The target is the anti-sigma factor antagonist from Micromonosporaceae.

Target sequence: MDNAIRTTVADDGTVTVTVLGEIDYSRADDVAQSIRDALIDWSATLVRVDLRDASFIDSTGLGALIEGYRDVTERGGQFLVVNPTESFRRVLDVTGLAGFFGLISSSAGGAIDEARPERTSATGA

Starting minibinder sequence: PSKFDKAIKRAEAVLELAVERLNPNLFEMAYGDYLDYLAMYEDDEEYKEKVKKYRKRAKKMLKEFEKALKKAN

Backbone model:
Amino acid sequence: MDNAIRTTVADDGTVTVTVLGEIDYSRADDVAQSIRDALIDWSATLVRVDLRDASFIDSTGLGALIEGYRDVTERGGQFLVVNPTESFRRVLDVTGLAGFFGLISSSAGGAIDEARPERTSATGA
Amino acid sequence: PSKFDKAIKRAEAVLELAVERLNPNLFEMAYGDYLDYLAMYEDDEEYKEKVKKYRKRAKKMLKEFEKALKKAN
């Protein structure tokens, strides 16, 4: 499994940081730095961390995401985590941090939902 | 700062957040990782005294969290 961090910048200034592999002790600083670079290098107003291909995250990785959230919001921007794995989503639910990262799931609340494009569909690709 | 110092400070920040939010699930997760991380370095002569210091801080944070949790309940 390749461990990589990719940054893409959209025309509207949205920066997406895509993390492949593990976000743990050895990678947490790189993740935090990539988010900070988005703010400094691109003046991002929306930073999205895409976890579609992330395989694992521990508390040091979570700390890096919290650090990124704080850095972005202190500059008046928005911070989102997108495409979390099922196991990470469960961690966010039990720790109460899902809303912290903009993850409003319809799983517990029933019909109330943020009009997401796909309704937490179980139909994966 | 060393790789060890950065990692332990990030784990400690999550513990502090768990205390601030009185969140036992977050605290339990972060505390276990914190102790596991310290155990990785406790036989390293370079970090031995730092590990002792951080274990003492962790025990203090645990006591404060348990006290705060009881007061809130």
């Amino acid at each position: 499994m390749d461990n990589a961090i990719r940054t893409t910048v959209a025309d509207d200034g949205t920066v997406t940081v895509t993390v492949l592999g593990e976000i743990d002790y050895s990678r947490a600083d790189d993740v935090a730095q990539s988010i900070r670079d988005a703010l400094i290098d691109w003046s991002a107003t929306l930073v999205r961390v895409d976890l579609r291909d992330a395989s694992f995250i521990d508390s040091t990785g979570l700390g890096a995401l919290i650090e990124g959230y704080r850095d972005v919001t202190e500059r008046g921007g928005q911070f989102l985590v997108v495409n979390p794995t099922e196991s990470f989503r469960r961690v966010l639910d039990v720790t109460g941090l899902a809303g912290f990262f903009g993850l409003i799931s319809s799983s517990a609340g029933g019909a109330i939902d943020e009009a997401r494009p796909e309704r937490t569909s179980a139909t994966g690709a | 700062p060393s790789k060890f110092d950065k990692a332990i400070k990030r784990a400690e920040a999550v513990l502090e957040l768990a205390v601030e939010r009185l969140n036992p699930n977050l605290f339990e997760m972060a505390y276990g990782d914190y102790l596991d991380y310290l155990a990785m370095y406790e036989d390293d002569e370079e970090y031995k005294e730092k590990v002792k210091k951080y274990r003492k801080r962790a025990k203090k944070m645990l006591k404060e969290f348990e006290k705060a949790l009881k007061k809130a309940n």

All structures and binding effects described here were computed, and however believable they look, none has been measured.

## Trial 1: A11F and Y41F

Binder A11, in the first helix, only grazed target S59 and T60, while Y41, in the second, hydrogen-bonded to target Y25. With phenylalanine at both positions, the modelled interaction was essentially unchanged, so the starting design remained the parent sequence, the best design so far. F11 packed on T60, but F41, lacking a hydroxyl, made no steady contact. A gain and a loss may have cancelled.

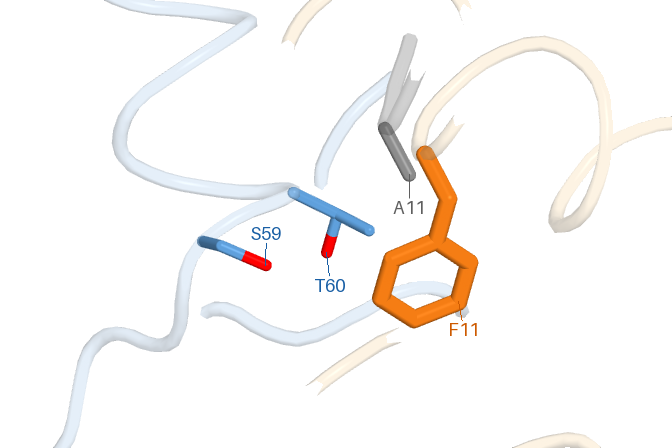
A11F beside target S59 and T60, with the old side chain gray, the new one orange and target residues blue. Only one of the repeated predictions is pictured each time, with dashes for its possible hydrogen bonds; the description keeps to bonds found in a majority of the models.

## Trial 2: R21K and D33V

Binder R21 hydrogen-bonded to the backbone of target G96. D33, in the second helix, packed on target S59 and hydrogen-bonded to its side chain and backbone. The pair weakened the modelled interaction and was dropped. No reliable pose emerged. Valine's side chain cannot form aspartate's hydrogen bonds, a plausible cause, though the lysine may also have contributed.

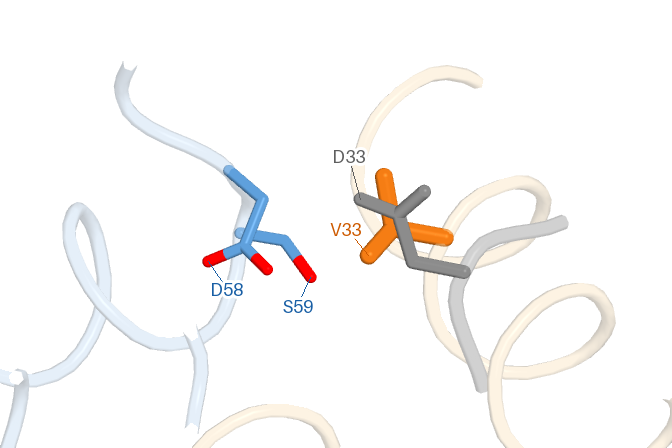
D33V near target D58 and S59.

## Trial 3: A7V

A7, in the binder's first helix, rested against target Y25. Valine left the modelled interaction about as strong as before and was not kept. It touched the same tyrosine, so its extra carbons apparently found little more to bury.

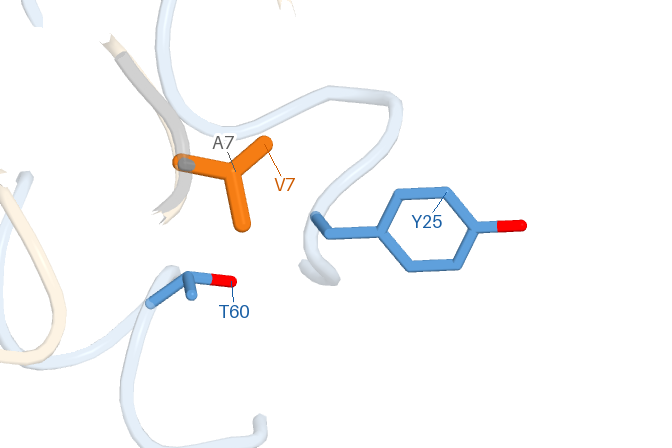
A7V with target Y25 and T60.

## Trial 4: N23S

N23, in the loop between the binder's first two helices, packed on target T95 and hydrogen-bonded to its backbone. The modelled interaction held steady with serine, and the parent sequence stayed. The shorter S23 only brushed target V94 and T95, suggesting that the asparagine's hydrogen bond was dispensable here.

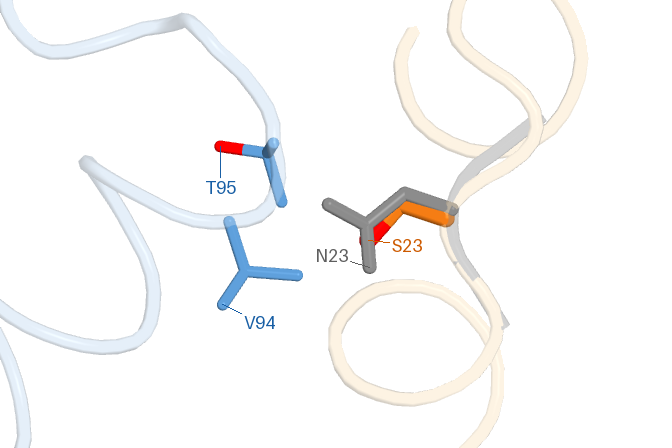
N23S near target V94 and T95, with the old binder laid onto the new pose.

## Trial 5: K3M

Near the binder's N-terminus, K3 lay against target Y25. Methionine made no real difference to the modelled interaction and was set aside. It packed on the same ring, so this contact probably relied on a long, flexible side chain more than on charge.

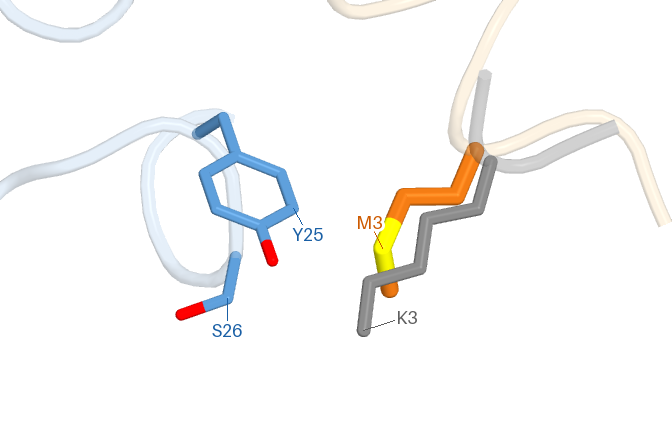
K3M beside target Y25 and S26.

## Trial 6: A11Y and M40R

Binder A11 made only glancing contact with target S59 and T60, and M40, in the second helix, had no steady partner. Together the substitutions strengthened the modelled interaction, and both entered the parent sequence. Y11 packed on target Y25 and T60, and R40 hydrogen-bonded to Y25. Binder R21 now touched target F100 but also lay near the like-charged target R70, and binder K6 lost its salt bridge to target D29. Fuller coverage of Y25 and T60 probably helped, though neither substitution was tested alone.

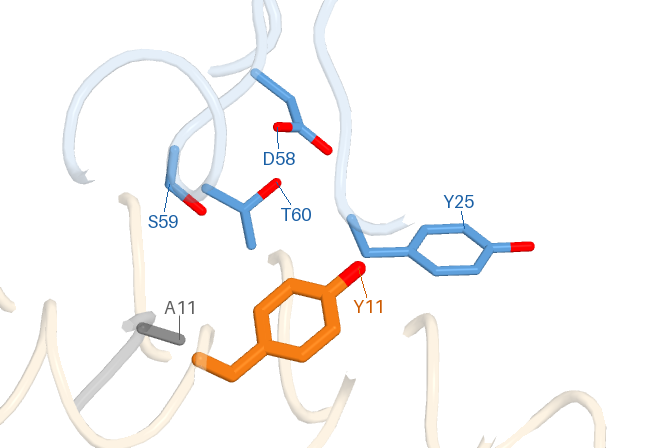
A11Y among target Y25, D58, S59 and T60.

## Trial 7: Y11W

Binder Y11 packed against target Y25 and T60. With tryptophan there, the modelled interaction got weaker, and tyrosine was retained. W11 touched S59 and T60 but not Y25, and binder A7 also lost contact with Y25. The larger ring may have been too bulky to let this end of the helix settle.

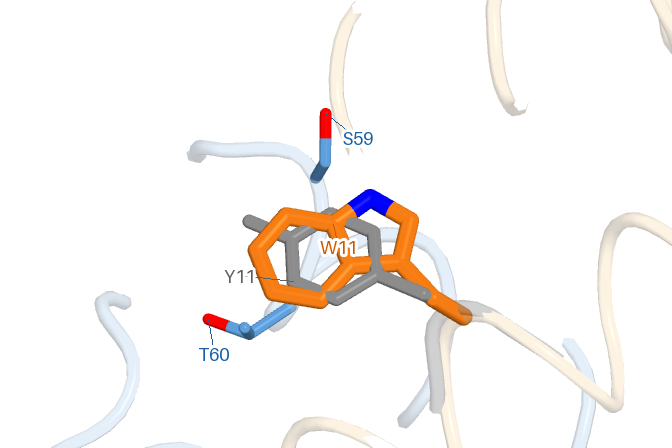
Y11W beside target S59 and T60, with the old binder laid onto the new pose.

## Trial 8: D33N

Binder D33 hydrogen-bonded to both the side chain and backbone of target S59, while sitting near the like-charged target D58. Asparagine gave a weaker modelled interaction and was discarded. It removed the charge repulsion and still packed on and hydrogen-bonded to S59, but the backbone bond disappeared. S59 starts a helix, where free backbone NH groups suit a carboxylate, and that benefit probably outweighed the repulsion.

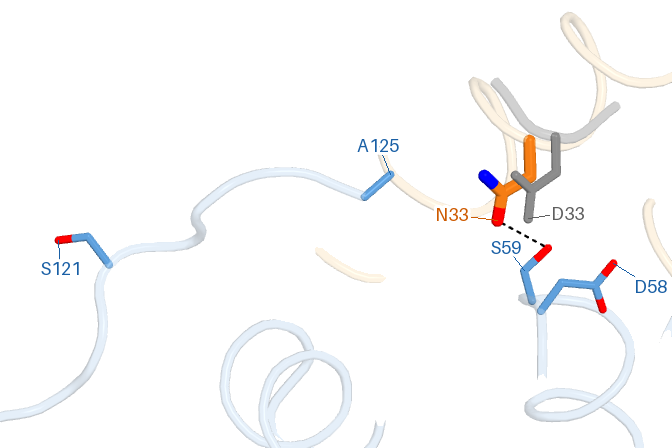
D33N with target D58, S59, S121 and A125.

## Trial 9: V14Y and N23L

Binder V14, midway along the first helix, lightly touched target S59, T60 and G63, and N23 hydrogen-bonded to the backbone of target T95. The modelled interaction became much weaker, and neither substitution was kept. The complex had no dependable pose. Since serine had been tolerated at 23, crowding of the target helix by tyrosine at 14 is a likely explanation, although leucine could have been harmful too.

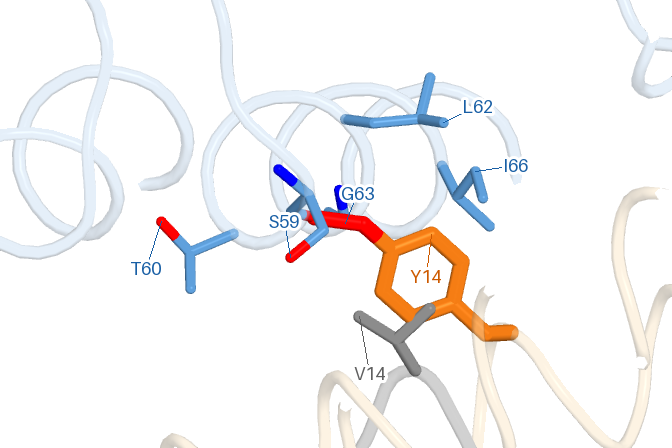
V14Y facing target S59, T60, L62, G63 and I66.

## Trial 10: A13I

A13, in the binder's first helix, had no steady contact with the target. Isoleucine made the modelled interaction stronger and joined the parent sequence. It packed on target G63, I66 and E67, while binder K6 and K9 formed salt bridges to target D29 and E67, respectively. Glycine leaves room on a helix surface, and the branched hydrophobic side chain probably filled space that alanine could not reach.

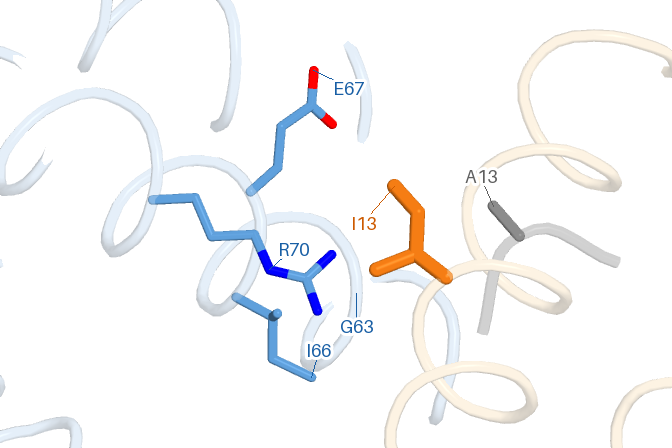
A13I against target G63, I66, E67 and R70.

## Trial 11: L17I

Binder L17, one helical turn further on, packed against target I66 and F100. Its isomer weakened the modelled interaction, so leucine stayed. I17 touched the same two residues, although binder M29 lost contact with target V91. The contacts offer little explanation, but branching closer to the backbone may have fitted this hydrophobic patch less well.

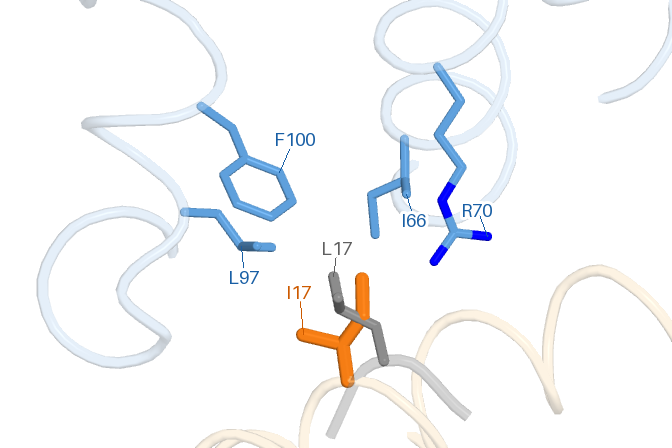
L17I among target I66, R70, L97 and F100.

## Trial 12: Y11K and R21I

In this parent sequence, Y11 packed on target S59 and T60, and R21 on target F100. A much weaker modelled interaction followed, and the pair was rejected. K11 hydrogen-bonded to T60 but lost the ring's packing, while I21 still lay on F100. The salt bridge from binder K9 to target E67 also went. Losing the aromatic surface was a plausible cause, though this trial alone could not separate the substitutions.

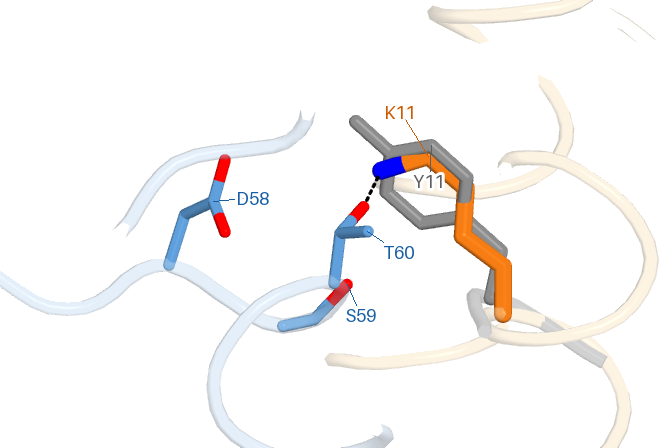
Y11K near target D58, S59 and T60.

## Trial 13: R10Q and L26Q

Binder R10, in the first helix, formed salt bridges with target D29 and E67 and packed on D29, T60 and G63. L26, in the second, packed on target T95 and L97. The two glutamines greatly weakened the modelled interaction and were dropped. Q10 hydrogen-bonded to E67 and the backbone of target A64, but being neutral, it could form neither salt bridge. Q26 kept T95 and lost L97. Lost charge pairing, lost hydrophobic packing or both could have been responsible.

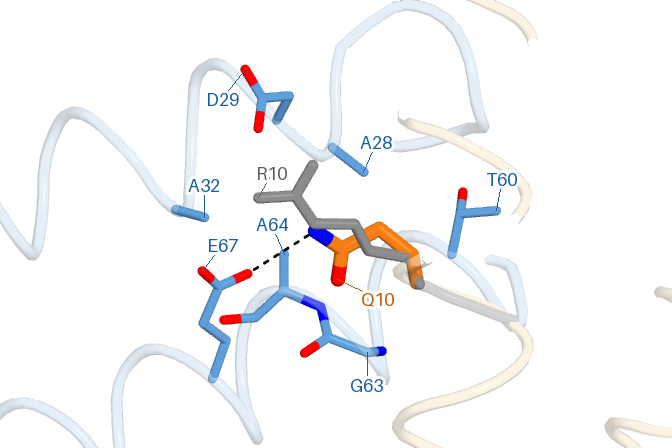
R10Q with target A28, D29, A32, T60, G63, A64 and E67.

## Trial 14: R21I

R21, at the end of the binder's first helix, leaned on target F100. With isoleucine as the only change, the modelled interaction got stronger, and this became the parent sequence. I21 just skimmed target T95, G96 and F100, while binder N23 gained a hydrogen bond to the backbone of target V94. A compact, uncharged side chain may suit this nonpolar edge near target R70 better than a positive one. The result also pointed to Y11K as the damaging substitution in trial 12.

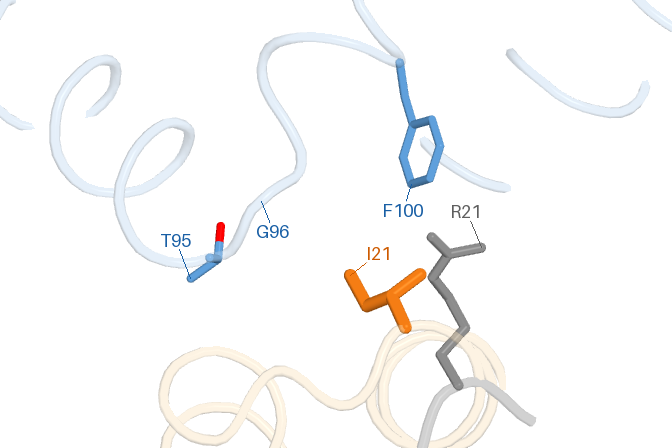
R21I beside target T95, G96 and F100.

## Trial 15: A7G

Binder A7 sat just within reach of target Y25 and T60. The modelled interaction weakened with glycine, which was not kept. G7 retained only a faint contact with T60, and binder R10 stopped packing on target D29. Because alanine and valine had performed alike, the cost may have come from having no side chain at all, or from glycine loosening the helix.

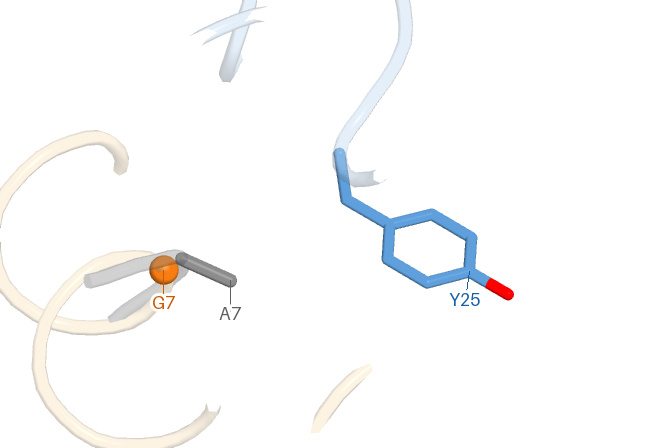
A7G near target Y25.

## Trial 16: I13Q

Binder I13 packed on target G63, I66 and E67. Glutamine made the modelled interaction weaker, and isoleucine remained. Q13 found no steady partner, and the salt bridges from binder K6 and K9 were lost. Its resemblance to the original alanine in these respects supported the idea that hydrophobic bulk here seats the first helix.

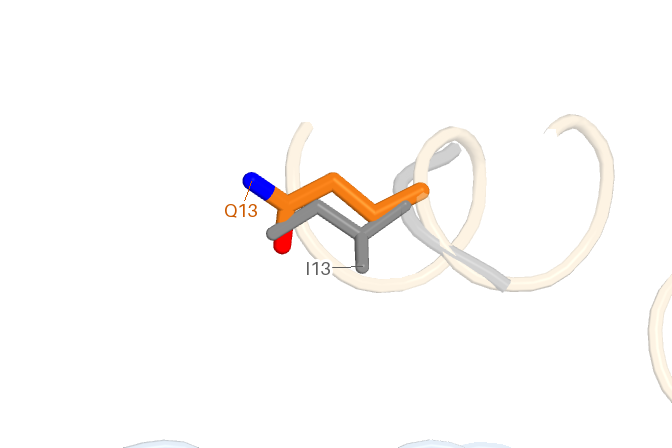
I13Q, with the old binder laid onto the new pose and no target residue close enough to draw.

## Trial 17: I8V and K9M

In the binder's first helix, I8 had no steady target contact, and K9 formed a salt bridge with target E67. The modelled interaction grew stronger, and both substitutions were carried into the parent sequence. V8 still made no steady contact, M9 only brushed E67, and binder R10 gained packing on target A64. These contacts do not readily explain the gain or assign it to either substitution, but the K9 salt bridge was apparently expendable.

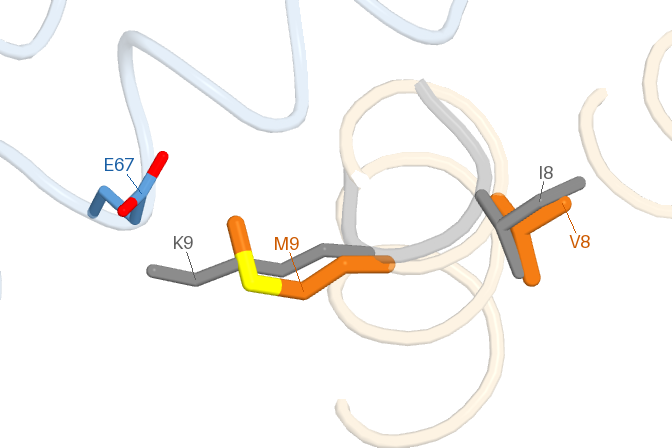
K9M and I8V, with target E67.

## Trial 18: I13P and D33S

Binder I13 packed on target I66 and E67, while D33 packed on and hydrogen-bonded to target S59. This combination left the modelled interaction far weaker and was discarded. P13 had no steady contact, S33 scarcely reached S59, and binder K6 lost its hold on target D29. Proline probably distorted the helix as well as removing hydrophobic packing, and serine gave up the carboxylate, so both may have contributed.

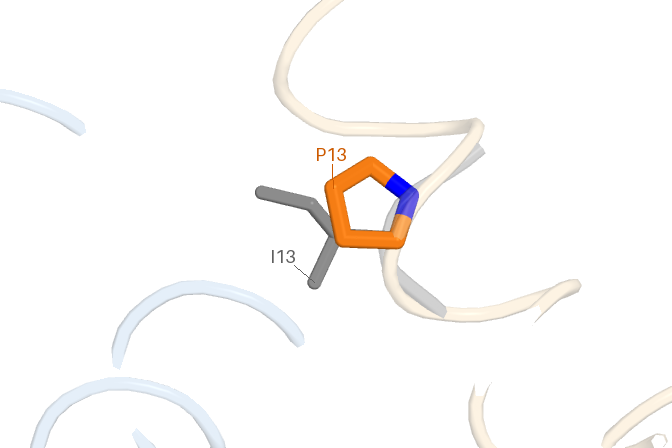
I13P, with the old binder laid onto the new pose and no target residue near enough to show.

## Trial 19: R10A and I21V

Binder R10 bridged the charges of target D29 and E67 and packed on A28, D29, T60 and A64, while I21 rested on target F100. The modelled interaction weakened sharply, and the parent sequence stood. No trustworthy pose was found. Removing the arginine seems likelier to have caused this than trimming one carbon at 21, although the two were not tested separately.

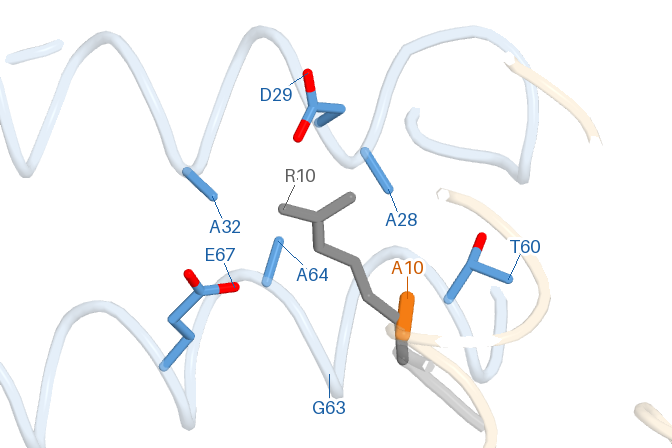
R10A among target A28, D29, A32, T60, G63, A64 and E67.

## The final design and what the target favors

The best design came from trial 17 and carried I8V, K9M, A11Y, A13I, R21I and M40R. Its modelled interaction was much stronger than that of the starting design, and its interface was predicted with confidence.

Final sequence: PSKFDKAVMRYEIVLELAVEILNPNLFEMAYGDYLDYLARYEDDEEYKEKVKKYRKRAKKMLKEFEKALKKAN

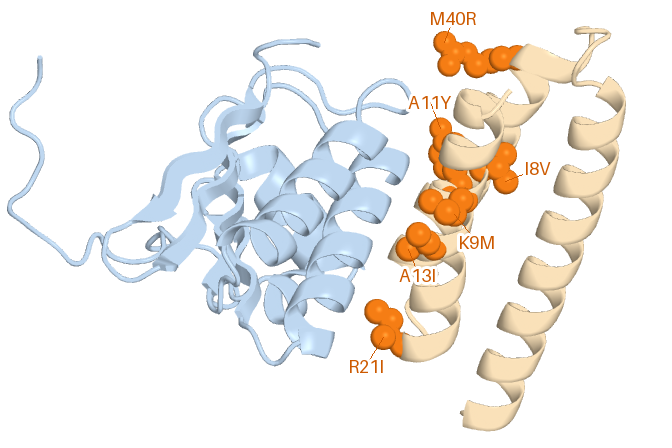
The final complex, with the target pale blue, the binder pale orange and side chains that differ from the start as orange spheres.

The predictions favored hydrophobic binder side chains along target L62, I66, L97 and F100: isoleucine at 13 and 21, leucine at 17, and the retained V14, L26 and M29. They also favored arginine at 10, between target D29 and E67, and aspartate at 33, against target S59, although the evidence for R10 came only from paired substitutions. Tyrosine was preferred at 11, over target S59 and T60. Binder Y37 and R40 covered target Y25, K6 paired with target D29, and N23 and N25 hydrogen-bonded to the target backbone around V94 and T95.

Binder positions 3, 7 and 23 tolerated modest changes. The predictions argued against glycine at 7, tryptophan or lysine at 11, glutamine at 13, isoleucine at 17 and asparagine at 33. Less certainly, because each was tested alongside another change, they also disfavored a large ring at 14, proline at 13 and a polar side chain at 26.